Interviewer: The target is an HTH marR-type domain-containing protein: MAPTTDDDADLMAAFAAVVRANTSLVGQLSARAGIHENALRALVLVSDTGYSTPTEVAGYLGLTSGAVTNMIDRMTSAGLLERAPNPADRRGSLLRLLPPGEAVVEDYRARYGAMLRAVDGAHGGGLHQVLNALATGLYEQAADTVAERE

The starting minibinder is: GLAKEIKEFQNAFKENNKEELRKVQQRIREKLRGYPGFNEEYEKELDEAYDRFEERAEKAEEDPSYKQLAKHHAYFFIAKAAEIEEKLEELQ

Here is the predicted structure of the unmutated complex.
């Protein structure tokens, strides 16, 4: 039935609250680690997804190549990660976490993991299916938006 | 414009049709190569995006936990192709 306007507003508000709350947590974790939020996101990405090149990080974070180069330089200087030669492309580099960078990611995973397990347990399980469906929907909308520009 | 190729790519991905995915990628590259400003750096960016998608998609066949990562990279390939086309159009 069409209670969509009120139901849509409730869903939109709940989603917005999740986005705002996540922004706050990322901000606190990055502040504790003494790094910019994008540096935290890059460390997590490299660790979780197997991204290995600065170009892939730039695309994921929505940053220009110059901005990513500057960020990676600062992270390297801070000892969080290193550039390694890319045997398939001598002009490119691979990114690899160093132990301090791994420690930052471990803190991130501990915080998010504990929270997600508690929420999942309090609501009877199945949270991962809901989160996967949400992520899929967001990616599909993004791809559709790109296609609609033409 | 790449709207048709983007939809073809999404369809091929949903069907797990590796041959069609490769064919669509090739059609996208050929279309972009037709622009006067297309160069080796654009080709490298495009190829790297597809290679990462392909790697993750293959891993998702063995390990379902990679399905969302494969979707992420499918989107990323589409977005990179569209970005390159936009830049090439600006040079016209």
């Amino acid at each position: 039935m069409a209670p969509t306007t009120d139901d849509d507003a409730d869903l939109m508000a709940a989603f917005a609250a999740v986005v705002r709350a996540n922004t706050s947590l990322v901000g606190q974790l990055s502040a504790r680690a003494g790094i910019h939020e994008n540096a935290l996101r890059a460390l997590v990405l490299v660790s979780d997804t197997g991204y290995s090149t600065p170009t892939e990080v730039a695309g994921y974070l929505g940053l220009t190549s110059g901005a990513v180069t500057n960020m990676i330089d600062r992270m390297t200087s801070a000892g969080l990660l290193e550039r390694a030669p890319n045997p398939a492309d001598r002009r490119g580099s691979l990114l690899r976490l160093l132990p301090p960078g791994e420690a930052v990611v471990e803190d991130y995973r501990a915080r998010y993991g504990a929270m997600l397990r508690a929420v999942d347990g309090a609501h009877g399980g199945g949270l991962h299916q809901v989160l996967n469906a949400l992520a899929t929907g967001l990616y599909e909308q993004a791809a559709d938006t790109v296609a609609e520009r033409e | 414009g790449l709207a048709k190729e983007i939809k073809e790519f999404q369809n091929a991905f949903k069907e797990n049709n590796k041959e069609e995915l490769r064919k669509v990628q090739q059609r996208i590259r050929e279309k972009l190569r037709g622009y006067p400003g297309f160069n080796e750096e654009y080709e490298k960016e495009l190829d790297e995006a597809y290679d990462r998608f392909e790697e993750r998609a293959e891993k998702a066949e063995e390990d379902p936990s990679y399905k969302q990562l494969a979707k992420h990279h499918a989107y990323f390939f589409i977005a990179k192709a569209a970005e390159i086309e936009e830049k090439l159009e600006e040079l016209q």

Designer: Every structure here, and every gain, loss or tie in binding, is computed rather than measured.

Interviewer: The first candidate is K44→Y, in the binder's third helix, where lysine grazes target R91. Is that a help, a hindrance or neither?

Designer: A predicted help, so it becomes the working design. Tyrosine rests against R91, probably offering the arginine a broad surface without lysine's repelling charge.

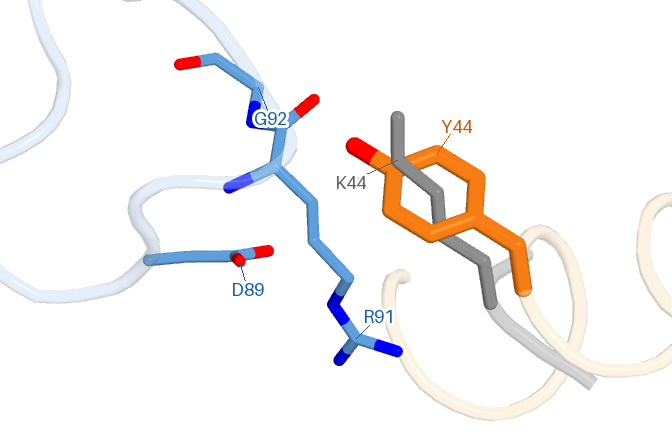
K44→Y beside target D89, R91 and G92, with the old side chain gray, the new one orange and target residues blue. These views use one predicted model apiece and draw its polar contacts as dashes; the description keeps to bonds found in a majority of the models.

Interviewer: Q10→M replaces a first-helix glutamine that touches target A143 and hydrogen-bonds to D144. Does it bind more poorly, as my colleague thinks?

Designer: No, predicted binding is comparable, so glutamine stays. Methionine keeps only the A143 contact, but a new salt bridge from binder K14 to target E140 may compensate.

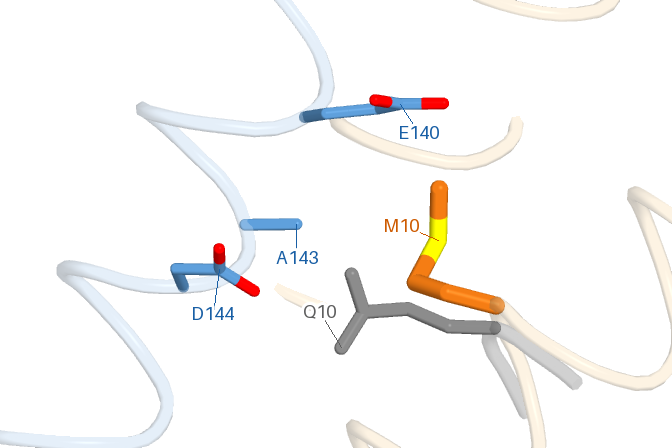
Q10→M beside target E140, A143 and D144.

Interviewer: In the binder's fourth helix, H72 lies against target Y60 and Y139. Would H72→F bind any differently?

Designer: Yes, more strongly in the model, and it is kept. Phenylalanine touches both tyrosines and adds target G59. A less polar ring seems to suit these aromatic neighbours.

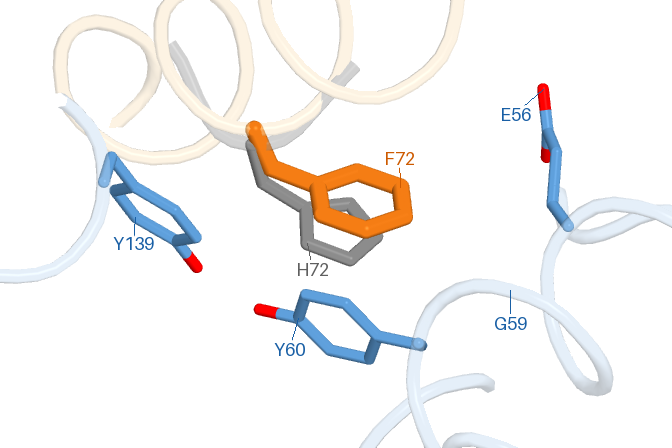
H72→F among target G59, Y60 and Y139.

Interviewer: What is your verdict on I6→S + R56→K? The isoleucine contacts target V146 and A147, and the arginine hydrogen-bonds to target Y51's backbone.

Designer: A predicted hindrance, so neither is adopted. Serine only skims the target and lysine has no lasting contact. Losing nonpolar coverage, the hydrogen bond or both could be responsible.

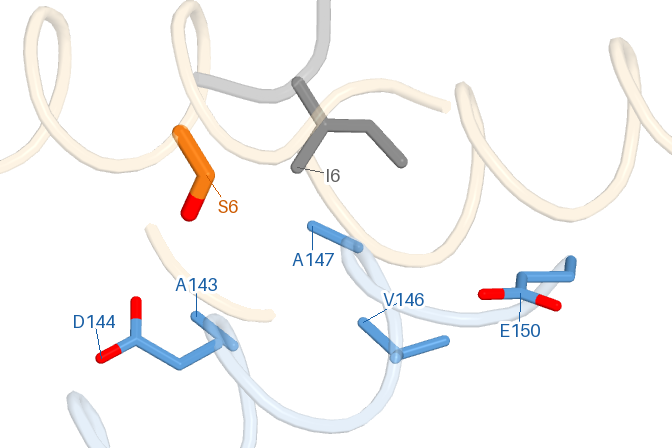
I6→S near target A143, V146 and A147.

Interviewer: Q10→L + Q68→S replaces the glutamine at target A143 and D144, plus one hydrogen-bonding to target T136 and N132's backbone. Is my colleague right to expect weaker binding?

Designer: Yes, predicted binding is far weaker, and both glutamines stay. Leucine just brushes A143, and serine appears too short to reach its partners. Since Q10→M loses the D144 bond harmlessly, I suspect position 68, though it isn't tested alone.

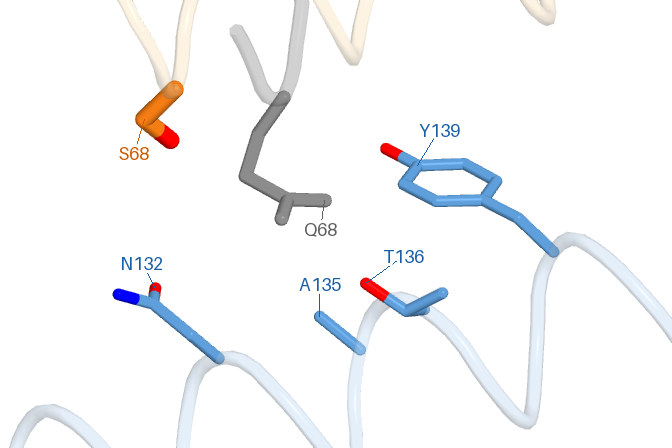
Q68→S near target N132, A135 and T136.

Interviewer: Binder A79 hardly reaches target V146. Would A79→M make a difference?

Designer: Essentially none is predicted, so alanine remains. Methionine merely grazes target G59, apparently finding no snug place for its extra bulk.

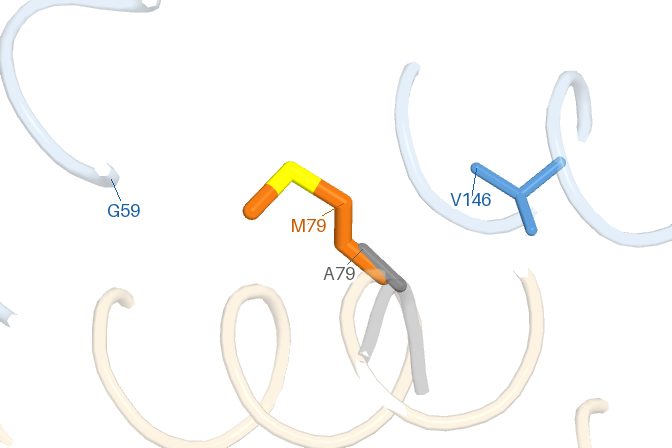
A79→M with target G59 and V146.

Interviewer: L69→A trims a leucine resting on target T49. Help, hindrance or neither?

Designer: Neither, by the prediction, and leucine stays. Alanine makes no consistent contact, suggesting that leucine's touch on T49 contributes little.

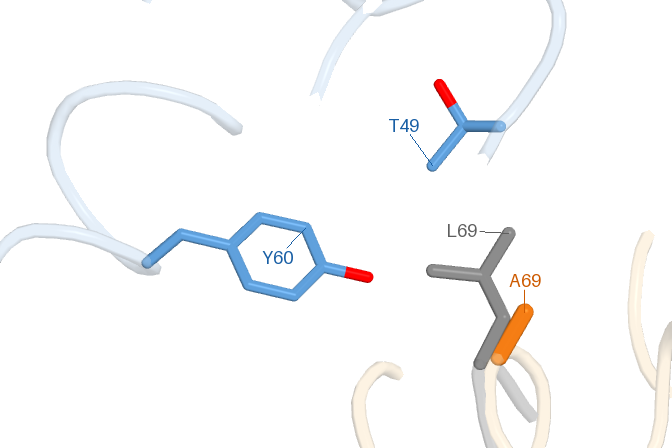
L69→A near target T49 and Y60.

Interviewer: In H73→F + F76→L, the old histidine touches target E56, and the old phenylalanine T55 and G59. My colleague expects poorer binding. Do you?

Designer: No, it is predicted to bind more strongly, and both carry forward. Binder F73 spans target T49 and E56, L76 meets E56 and G59, and F72 now reaches target L45. The neighbouring side chains may fit better together, but I can't divide the credit.

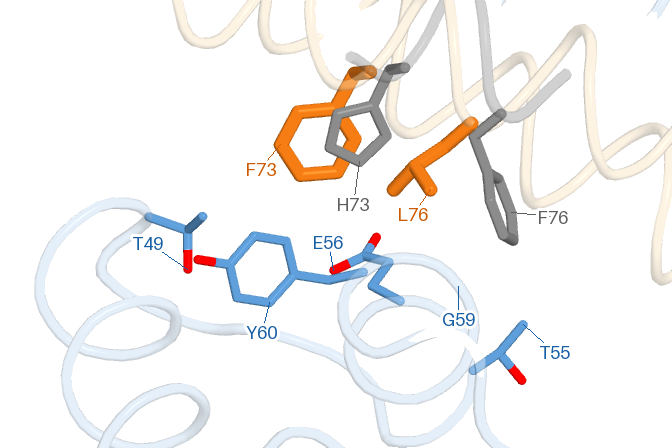
H73→F + F76→L against target T49, T55, E56 and G59.

Interviewer: Binder Y75 sits on target A142 and A143. Would Y75→F change binding?

Designer: Not appreciably in the model, so tyrosine stays. Phenylalanine covers both alanines and adds target V146. The hydroxyl looks dispensable.

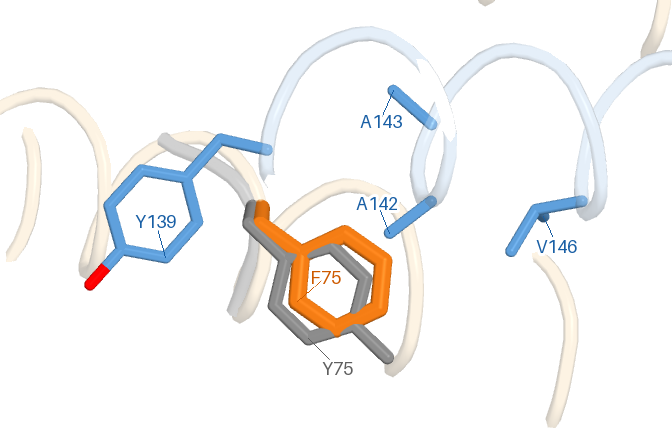
Y75→F beside target A142, A143 and V146.

Interviewer: How do you judge Q10→M + K14→R + R56→F? On the target, the glutamine contacts A143 and D144, the lysine pairs with E140, and the arginine hydrogen-bonds to the backbone at T49 and Y51.

Designer: As a predicted help, and all three join the working design. Methionine retains A143, the new arginine preserves the salt bridge, and phenylalanine lies against T49 without the backbone bonds. Q10→M alone was neutral earlier, which hints at the other mutations or their combination.

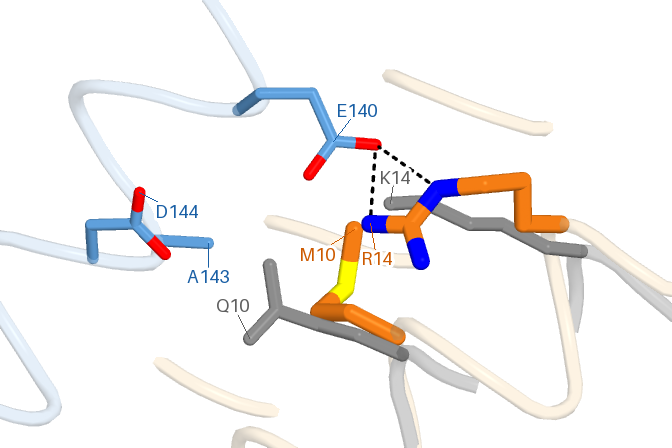
Q10→M + K14→R beside target E140, A143 and D144.

Interviewer: Binder L69 now touches target D48, and I78 touches target A143. Is L69→I + I78→V weaker, as my colleague suspects?

Designer: Yes, the prediction agrees, and the pair is dropped. Isoleucine still meets D48, while valine only brushes A143 and V146. The shorter side chain may loosen the fit, and both replacements branch near the backbone, which helices tend to disfavor.

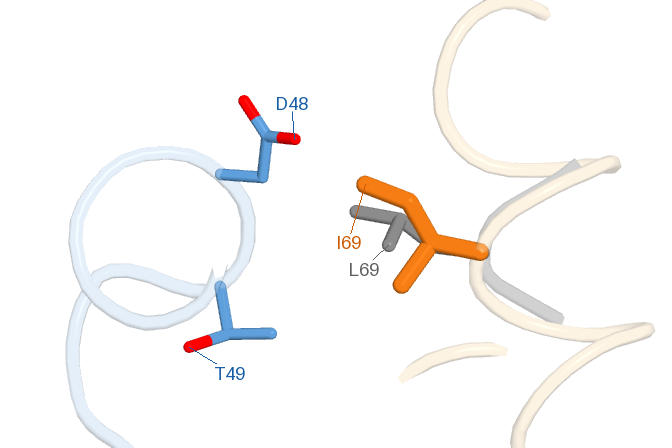
L69→I beside target D48 and T49.

Interviewer: Would I6→L + E55→L + F56→Y bind differently? The isoleucine touches target A147, the glutamate hydrogen-bonds to target Y51, and the phenylalanine covers target T49.

Designer: Yes, more weakly as computed, so none is kept. Binder L6 retains A147 and Y56 adds a hydrogen bond to T49's backbone, but L55 loses contact. Binder L2 also releases target E150. Those losses may outweigh the new bond.

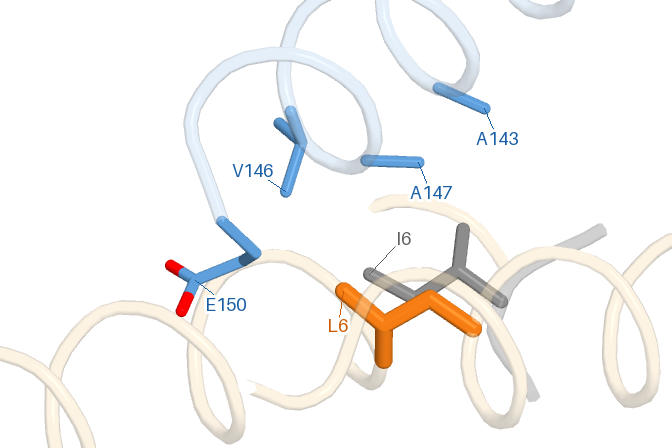
I6→L near target V146, A147 and E150.

Interviewer: Binder K71 hydrogen-bonds to target T136 and lies along it and Y139. Does K71→Y help or hinder?

Designer: It helps, in the prediction, and is adopted. Tyrosine contacts T136, Y139 and E140 on the target, now hydrogen-bonding to E140. Its rigid ring probably covers this helix well while positioning a polar tip.

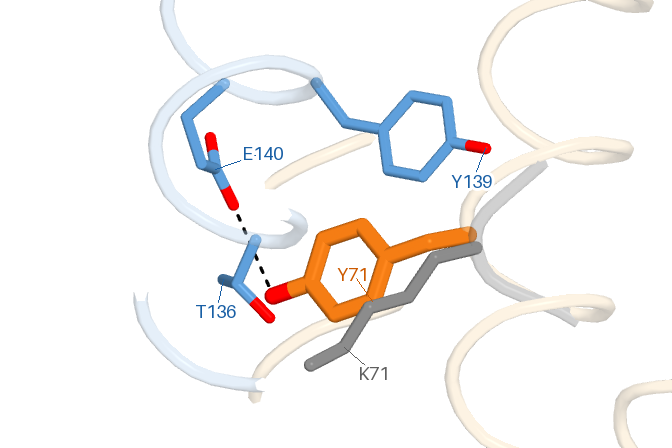
K71→Y against target T136, Y139 and E140.

Interviewer: In L2→F + E40→Q + E48→S, the loop leucine holds target E150 by contact and a backbone hydrogen bond. Binder E40 pairs with target R91, and E48 sits near the like-charged target D89. Is my colleague right to expect a loss?

Designer: No, computed binding is similar, and the working design stands. Phenylalanine scarcely reaches E150, and the other two disengage. Relieved repulsion may offset the lost attractions.

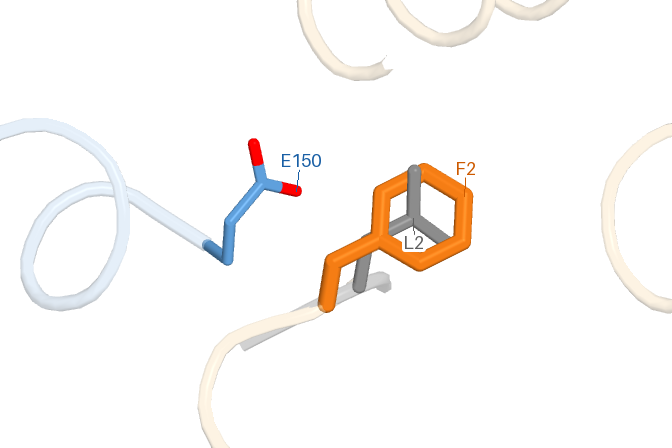
L2→F beside target E150.

Interviewer: Binder E55 now just grazes target Y51, while F73 covers target T49 and E56. Would E55→M + F73→Y alter binding?

Designer: Hardly, by the prediction, so neither is taken up. Methionine also grazes Y51. Tyrosine keeps both contacts and hydrogen-bonds to E56, perhaps only repaying the cost of displacing water.

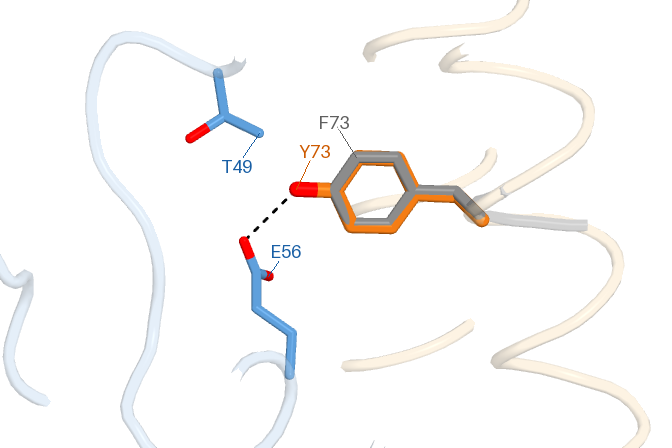
F73→Y beside target T49 and E56.

Interviewer: And your verdict on A79→K + E85→H? The alanine now has no stable contact, and the glutamate lies near target E150.

Designer: A predicted help, and both are kept. Lysine hydrogen-bonds to target G59's backbone, while histidine replaces a like-charge encounter with a hydrogen bond to E150. Either could explain the gain.

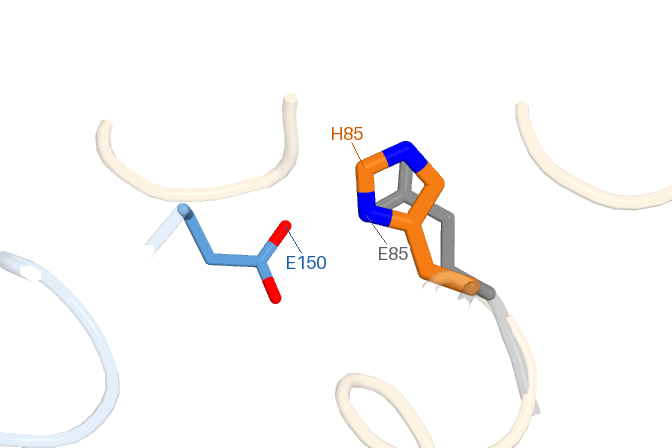
E85→H beside target E150.

Interviewer: Which design is best overall?

Designer: That last one, predicted to bind far better than the start, with a confidently modelled interface. It carries Q10→M + K14→R + K44→Y + R56→F + K71→Y + H72→F + H73→F + F76→L + A79→K + E85→H.

Its sequence is: GLAKEIKEFMNAFRENNKEELRKVQQRIREKLRGYPGFNEEYEYELDEAYDRFEEFAEKAEEDPSYKQLAYFFAYLFIKKAAEIHEKLEELQ

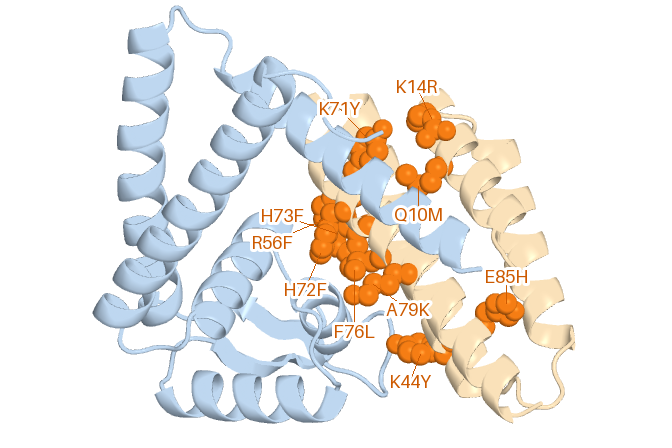
The final complex, with the target pale blue, the binder pale orange and side chains that differ from the start as orange spheres.

Interviewer: What does this target want from a binder?

Designer: The predictions favor an aromatic-rich face on the fourth helix. Single mutations support phenylalanine at 72, against target L45, Y60 and Y139, and tyrosine at 71, reaching target E140. They also support tyrosine at 44, in the third helix, which ends up hydrogen-bonded to target D89. Nonpolar binder residues M10, F56, F73 and L76 gain only as parts of combinations.

Around that face, the predictions favor matched polar partners, again on combined evidence: binder Q68 for target N132 and T136, R14 for E140, K79 for G59's backbone, and H85 for E150. They disfavor the combinations that shorten binder I6, Q68 or I78, or that put leucine at 6 and 55 with tyrosine at 56. Extra bulk or another hydrogen bond does not by itself ensure a predicted gain.